User: The target is a Stage 0 sporulation protein A homolog from Eubacteriales.

Target sequence: MIDAKYILVVEDNDKNLRLLKDFLESQGYTVQAAKSGRECLDLAAACNPGLILMDIQMPDIDGITVTNLLKKEEKTAQIPIVAITAMVMKGDKERILQSGCDGYLEKPVKFDLLLEMVQKWF

Starting nanobody, numbered sequentially along the chain: QVQLQESGGGLVQAGGSLRLSCAASAANFSEYYMGWYRQAPGKERAAAAAADPGGYTYAADSVKGRFTISRDNAKNTVYLQMNSLKPEDTAVYYCAALYWDSYGDEYWGQGTQVTVSS

A model of the two together, with the target as the first chain:
Amino acid sequence: MIDAKYILVVEDNDKNLRLLKDFLESQGYTVQAAKSGRECLDLAAACNPGLILMDIQMPDIDGITVTNLLKKEEKTAQIPIVAITAMVMKGDKERILQSGCDGYLEKPVKFDLLLEMVQKWF
Amino acid sequence: QVQLQESGGGLVQAGGSLRLSCAASAANFSEYYMGWYRQAPGKERAAAAAADPGGYTYAADSVKGRFTISRDNAKNTVYLQMNSLKPEDTAVYYCAALYWDSYGDEYWGQGTQVTVSS
Repeated sequence: MIDAKYILVVEDNDKNLRLLKDFLESQGYTVQAAKSGRECLDLAAACNPGLILMDIQMPDIDGITVTNLLKKEEKTAQIPIVAITAMVMKGDKERILQSGCDGYLEKPVKFDLLLEMVQKWF
Repeated sequence: QVQLQESGGGLVQAGGSLRLSCAASAANFSEYYMGWYRQAPGKERAAAAAADPGGYTYAADSVKGRFTISRDNAKNTVYLQMNSLKPEDTAVYYCAALYWDSYGDEYWGQGTQVTVSS
């Protein structure tokens, strides 16, 4: 259904993507995947997802840079972005939040925390 | 590196129950995402239930309320309690273990047949 909002999961690792997609779909959410920062930018602009789950570490463009670009563009600036990160040091968390991310989840992602975050922002 | 062995499958009448077990050979079992997947004849494999490393669980909508996954980290074992079984639940059930950010660390058991007669 083209009227239904969806969650865009940005993750280049197929195993991580399967874990996220399987869980979210089991909870009744529609999910699309982007396997690169460029693909994320293209899909967000074209399809206007209701939430982006962004793995910060990607091969082409880091997720902080992608977040900045999305928040600067009028078409995508209002889309909530939740970062997924192994970056757990003090400076890393501050950088993620200052980029405009609306929340973050630490790796390895726990299902209950993921569901809570999705329910908050989707 | 990780070997998984399912047991507990078999033939059961509709409305009945079965309990599947999956024994894992893994030094860090508690860090794995554990899941039960099933594949009915002519269908793609689909997730039925899973447990994350912290013990949070979910079941797919098609089996919610009827299937319950649990894990026992002390025994390196994950279970699937299947209640109120229906003919539609007939499938090969696979135990799976996944490790976050792993390269090639996706492990599967050989599968156990569950057949539900009407």

Advisor: Every structure and binding outcome here comes from computation, not from experimental measurement.

User: What does Y33F do in the nanobody's CDR1?

Advisor: The predicted effect is strongly negative. Tyr33 rests against the target's Leu19, Pro108 and Phe111 and hydrogen-bonds to the backbone of its Val109. Phenylalanine keeps the packing but lacks the hydroxyl, which suggests that this bond is an important anchor.

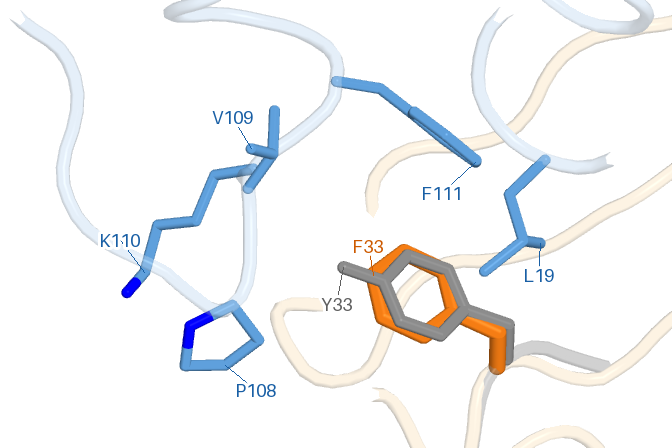
Y33F near the target's Leu19, Pro108, Val109 and Phe111, with the old side chain gray, the new one orange and target residues blue. In every panel, a dashed line is a polar contact in that particular model; the text follows the consensus of the predictions, so the two can differ.

User: What about Y58N in CDR2 with L98F in CDR3?

Advisor: The pair is predicted to improve binding and becomes the reference. Tyr58 lies against the target's Phe23, Ser26 and Phe111, whereas asparagine only grazes Phe23 and Gln27. Phe98 covers target Leu19 as leucine does, with a broader face. The binder's Ala50 also reaches Phe111, and its Ser102 backbone bonds to target Asn13. This variant alone cannot apportion the credit.

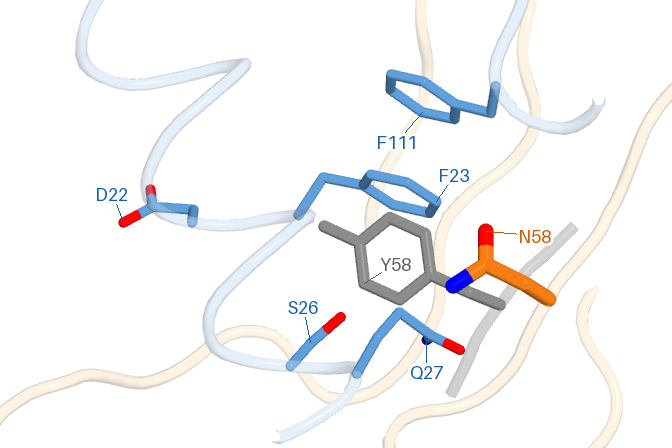
Y58N beside the target's Phe23, Ser26, Gln27 and Phe111.

User: And Y56R in CDR2?

Advisor: It brings a large predicted loss. Tyr56 contacts the target's Phe111, Asp112 and Leu115, but with arginine no reliable pose emerges. Although arginine could in principle pair with Asp112, a long, charged side chain may sit poorly by the hydrophobic neighbors.

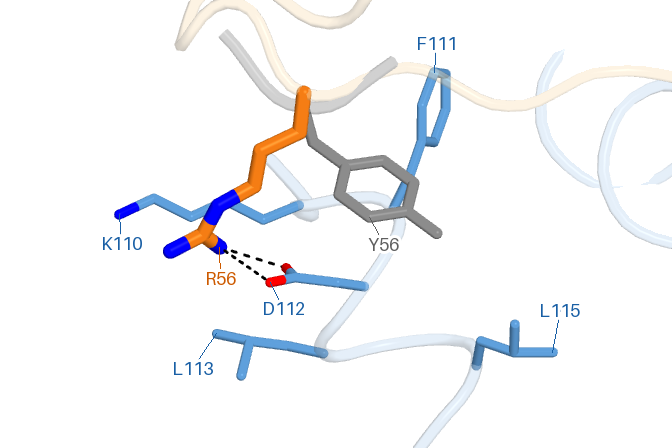
Y56R near the target's Phe111, Asp112 and Leu115.

User: How does D52Y in CDR2 fare with Y103T and E106W in CDR3?

Advisor: The calculation strongly disfavors them, and the binder cannot be placed with confidence. In the reference, Asp52 touches target Phe111 and bonds to its backbone, the Tyr103 backbone bonds to target Asn13, and Glu106 forms a salt bridge with target Arg18. Replacing both carboxylates with bulky rings could be costly, but no single mutation is isolated.

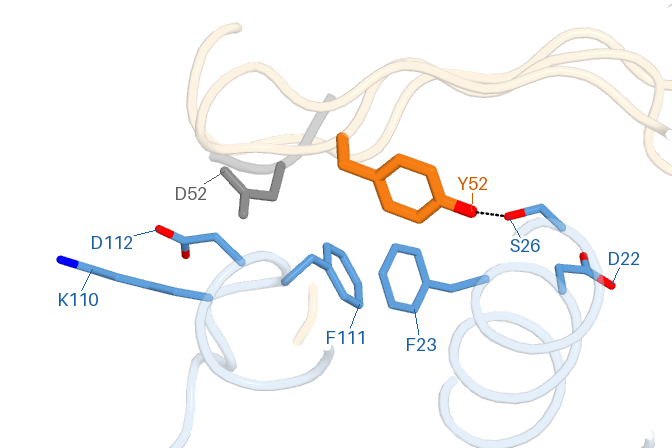
D52Y near the target's Lys110, Phe111 and Asp112.

User: What happens with F98K?

Advisor: It is predicted to impair binding severely. The binder shifts to another pose, with Lys98 against target Pro108 instead of Leu19. A charge is probably a poor substitute for a ring covering that nonpolar side chain.

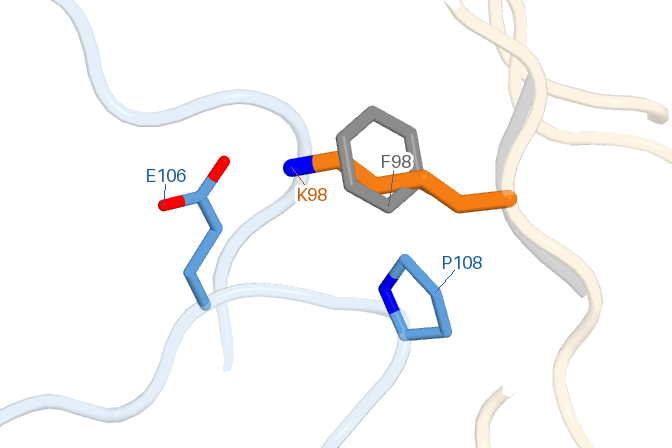
F98K near the target's Glu106 and Pro108, with the old binder laid onto the new pose.

User: Suppose CDR3 takes D101G, Y103D and D105E.

Advisor: That gives a predicted gain, and all three carry forward. The backbones at 101 and 103 still bond to the target's Asn16 and Asn13, respectively, and residue 105 still only brushes its Lys15. These unchanged contacts do not explain the gain.

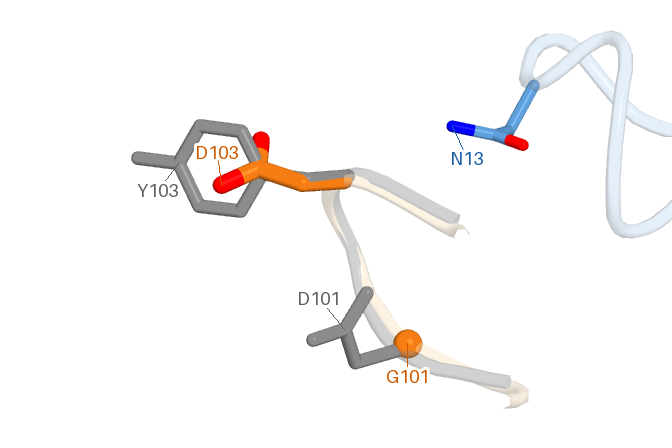
Y103D and D101G, with the target's Asn13.

User: What if F98L restores the original leucine?

Advisor: The predicted effect is negative. Phe98 now spans the target's Arg18 and Leu19, while leucine reaches only Leu19, and the binder's framework Ala47 loses touch with target Asp22. This single mutation suggests that the ring's wider coverage of the helix is useful.

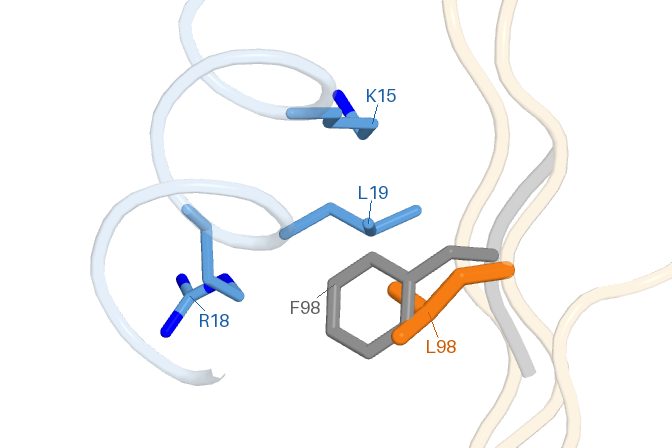
F98L beside the target's Lys15, Arg18 and Leu19.

User: How about Y33F, D52V and E106Y together?

Advisor: A large loss is predicted, with no dependable pose. The mutations remove the groups that bond to the target's Val109 and Phe111 backbones and pair with its Arg18. Y33F is damaging alone, so the other two cannot be judged separately.

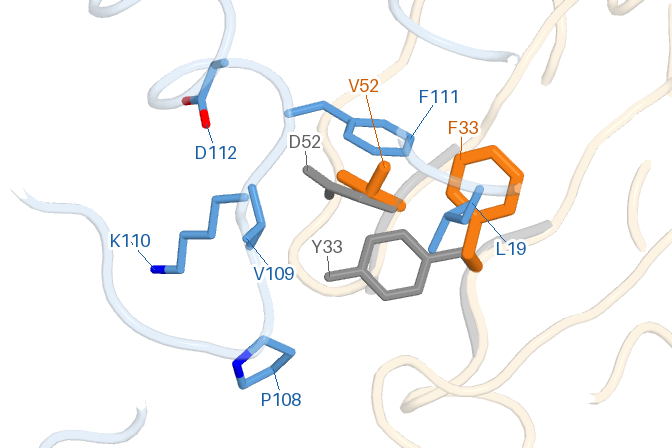
Y33F and D52V near the target's Val109, Phe111 and Asp112, with the variant laid onto the earlier pose.

User: What does N58A do?

Advisor: It is favored by the calculation and becomes the reference. Asn58 hydrogen-bonds to target Gln27; alanine gives that up and nestles against target Phe23. The binder's Ala50 also trades its Phe111 contact for Phe23. A small nonpolar group seems to suit this spot better than an amide, whose bond may add little in competition with water.

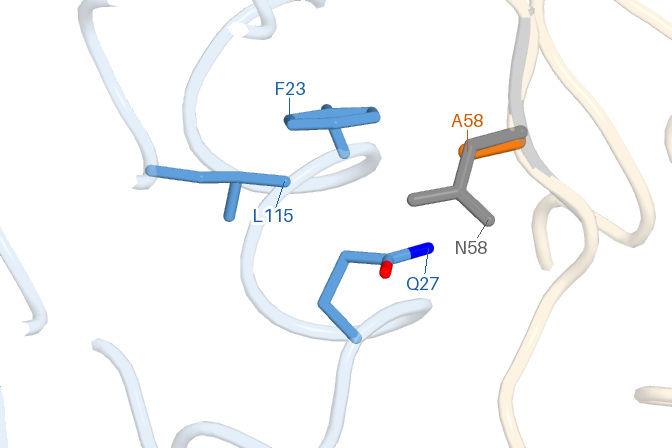
N58A near the target's Phe23, Gln27 and Leu115.

User: And Y33L with S102N in CDR3?

Advisor: They are predicted to impair binding. Leu33 retains only target Phe111, losing Leu19, Pro108 and the bond to Val109. The binder's Asp52 also stops packing against Phe111, though its Lys64 gains a bond to target Gln27. Asn102 preserves the backbone bond to target Asn13, so position 33 is the likelier cause.

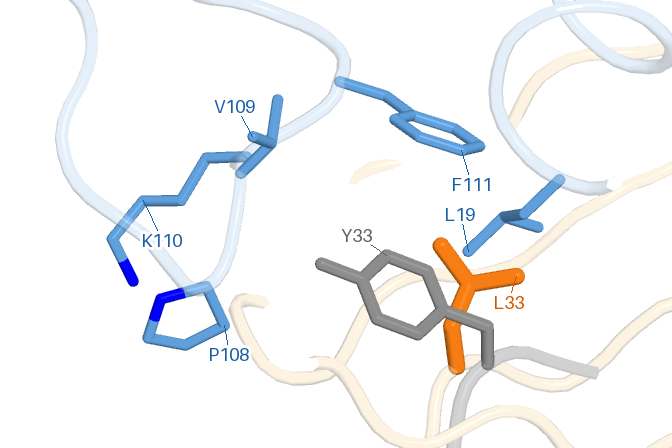
Y33L near the target's Leu19, Pro108, Val109 and Phe111.

User: What comes of A50L and Y56I, both in CDR2?

Advisor: The predicted effect is neutral, so the reference stays. Leu50 touches both Phe23 and Phe111 on the target, where alanine reaches only Phe23. Ile56 keeps target Asp112 but gives up Phe111 and Leu115. These shifts, along with contacts gained and lost elsewhere, may offset one another.

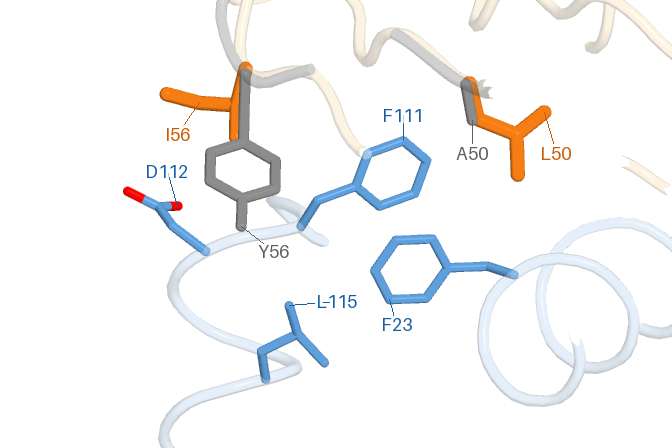
Y56I and A50L by the target's Phe23, Phe111, Asp112 and Leu115.

User: What about Y33F, D52E and S102I?

Advisor: The calculation disfavors this variant. Phe33 loses target Pro108 and the Val109 bond. Glu52 keeps the bond to the target's Phe111 backbone and adds contact with Lys110, while Ile102 keeps the backbone bond to Asn13. The missing hydroxyl is a plausible cause, though the mutations are not separated.

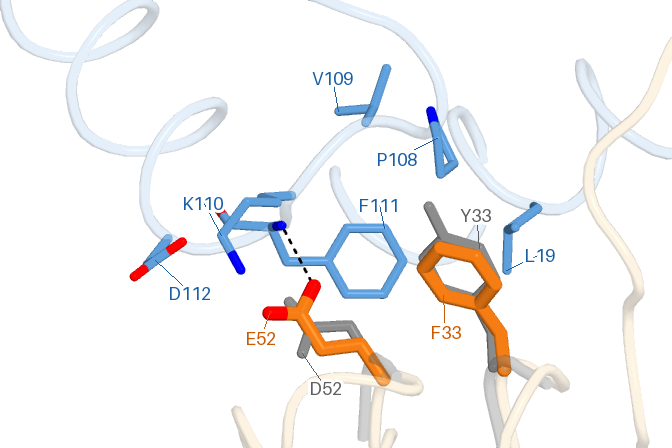
Y33F and D52E near the target's Pro108, Val109, Lys110 and Phe111.

User: And Y33L by itself?

Advisor: A loss is predicted. Leucine again touches only target Phe111, so this mutation impairs the modelled interface without S102N. Both replacements tried alone at 33 lack the Val109 bond, but the contacts do not explain why phenylalanine, in the starting design, costs more.

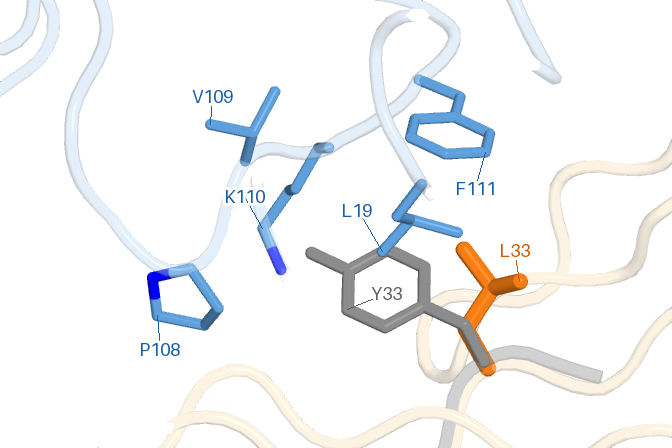
Y33L alone, near the target's Leu19, Pro108, Val109 and Phe111.

User: How does A59V in CDR2 fare with W100L and E105D in CDR3?

Advisor: The predicted effect is negative. Trp100 reaches from the target's helical Asn16, Leu19 and Leu20 to its loop residues Lys107, Pro108 and Val109. Leucine retains just Asn16 and Leu19, and the binder's Asp103 loses its bond to target Asn13. Val59 keeps a backbone bond to target Gln27 and residue 105 stays peripheral, so the lost indole is the likeliest explanation.

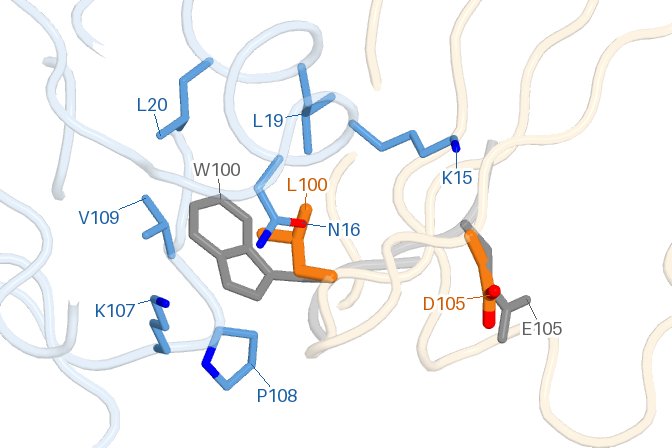
W100L and E105D near the target's Lys15, Asn16, Leu19, Leu20 and Pro108.

User: What do Y33D, D52T and E105R do?

Advisor: They are predicted to impair binding sharply, leaving no trustworthy pose. Aspartate replaces a ring in nonpolar surroundings, threonine removes the carboxylate by the target's Phe111 backbone, and arginine brings positive charge near its Lys15. Any of these could contribute.

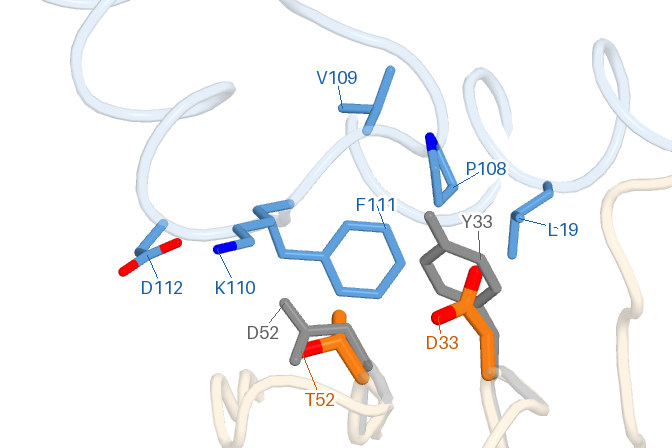
Y33D and D52T near the target's Leu19, Val109 and Phe111, with the variant laid onto the earlier pose.

User: What about D52S with F98W?

Advisor: This pair is strongly disfavored by the calculation. Ser52 touches target Phe111 without bonding to its backbone. Trp98 keeps target Leu19 but loses Arg18, and the binder's Ala47 parts from Asp22. The missing bond, a poor fit of the larger ring, or both may be responsible.

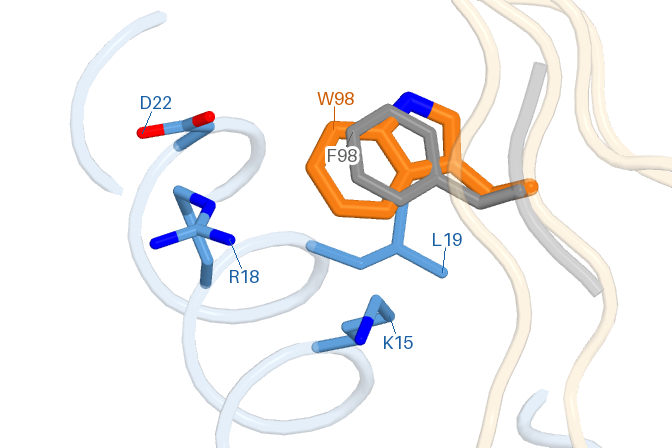
F98W beside the target's Arg18, Leu19 and Asp22.

User: What happens with Y56G?

Advisor: Predicted binding is essentially unchanged, and the reference keeps Tyr56. Glycine only skims target Phe111, abandoning Asp112 and Leu115. Other contacts rearrange: the binder's Ala50 meets Phe111, its Trp100 reaches Ile84, and its Asp52 is no longer close to the like-charged Asp112. The ring appears dispensable, so the Y56R result probably reflects what arginine introduces.

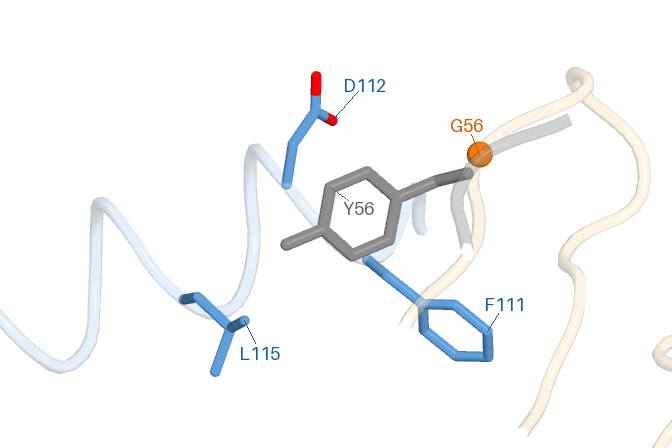
Y56G near the target's Phe111, Asp112 and Leu115.

User: And D52Y with S102A?

Advisor: The predicted loss is large, and no convincing pose is found. Ser102 bonds to target Asn13 through its backbone, as asparagine and isoleucine also do there. Suspicion therefore falls on Tyr52, which may crowd the target's Phe111 loop-to-helix junction while removing the carboxylate.

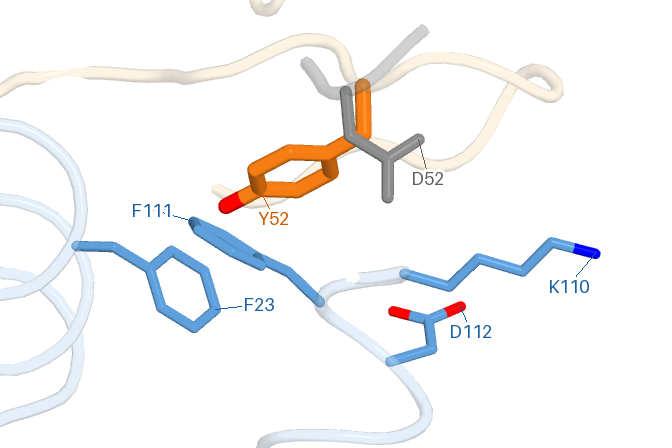
D52Y near the target's Phe23, Lys110, Phe111 and Asp112.

User: What does D103H do?

Advisor: The calculation shows no real change, so Asp103 stays. Histidine keeps the backbone bond to target Asn13, and the binder's Trp108 picks up contact with target Arg18. A main-chain interaction plausibly leaves this side chain free to vary.

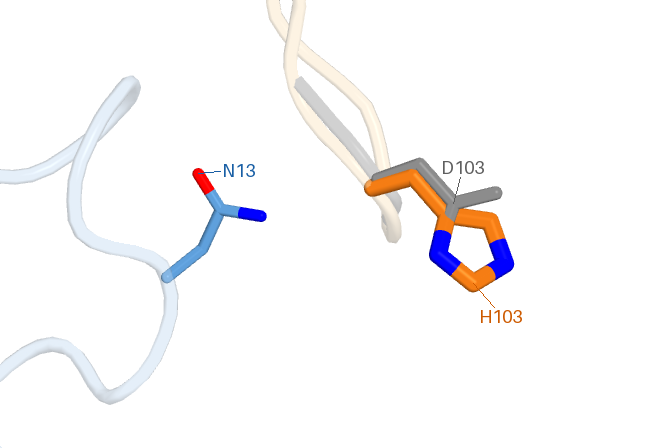
D103H beside the target's Asn13.

User: Which design is best overall?

Advisor: The reference established by N58A, with a confidently modelled interface and a large predicted gain over the start. It carries Y58A, L98F, D101G, Y103D and D105E.

Final sequence: QVQLQESGGGLVQAGGSLRLSCAASAANFSEYYMGWYRQAPGKERAAAAAADPGGYTAAADSVKGRFTISRDNAKNTVYLQMNSLKPEDTAVYYCAAFYWGSDGEEYWGQGTQVTVSS

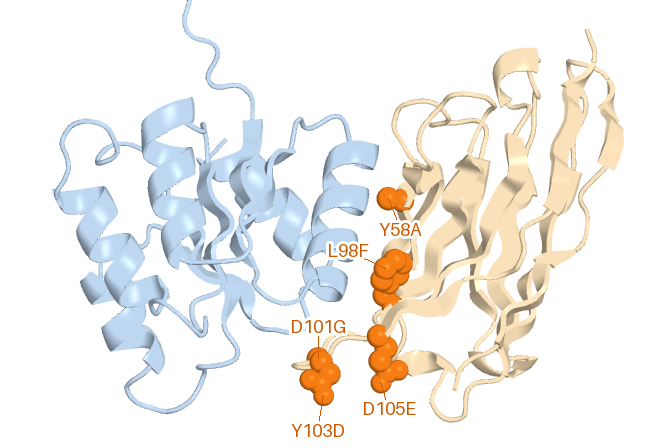
The whole final complex, with the target pale blue, the binder pale orange and side chains that differ from the start as orange spheres.

User: What does this target want from a binder?

Advisor: The predictions favor aromatic cover for the target's nonpolar surface around Leu19, Pro108 and Phe111, anchored by hydrogen bonds to its backbone. On the binder, that means Tyr33, with its hydroxyl reaching Val109, and Phe98 across Arg18 and Leu19. Trp100, bridging helix and loop, and a carboxylate at 52, bonding to the Phe111 backbone, also look important, although both are changed only in combinations.

Small, nonpolar Ala58 is favored beside target Phe23. The binder's Glu106 pairs with Arg18 and its Tyr37 bonds to Asp22, but neither is tested alone. Binder positions 101 to 103 bond through their backbones and seem more permissive, and position 56 can do without its ring.

The predictions argue against losing the Tyr33 hydroxyl, putting leucine or lysine at 98, or placing arginine at 56. More tentatively, they disfavor shrinking Trp100 or replacing the acid at 52 with a neutral side chain.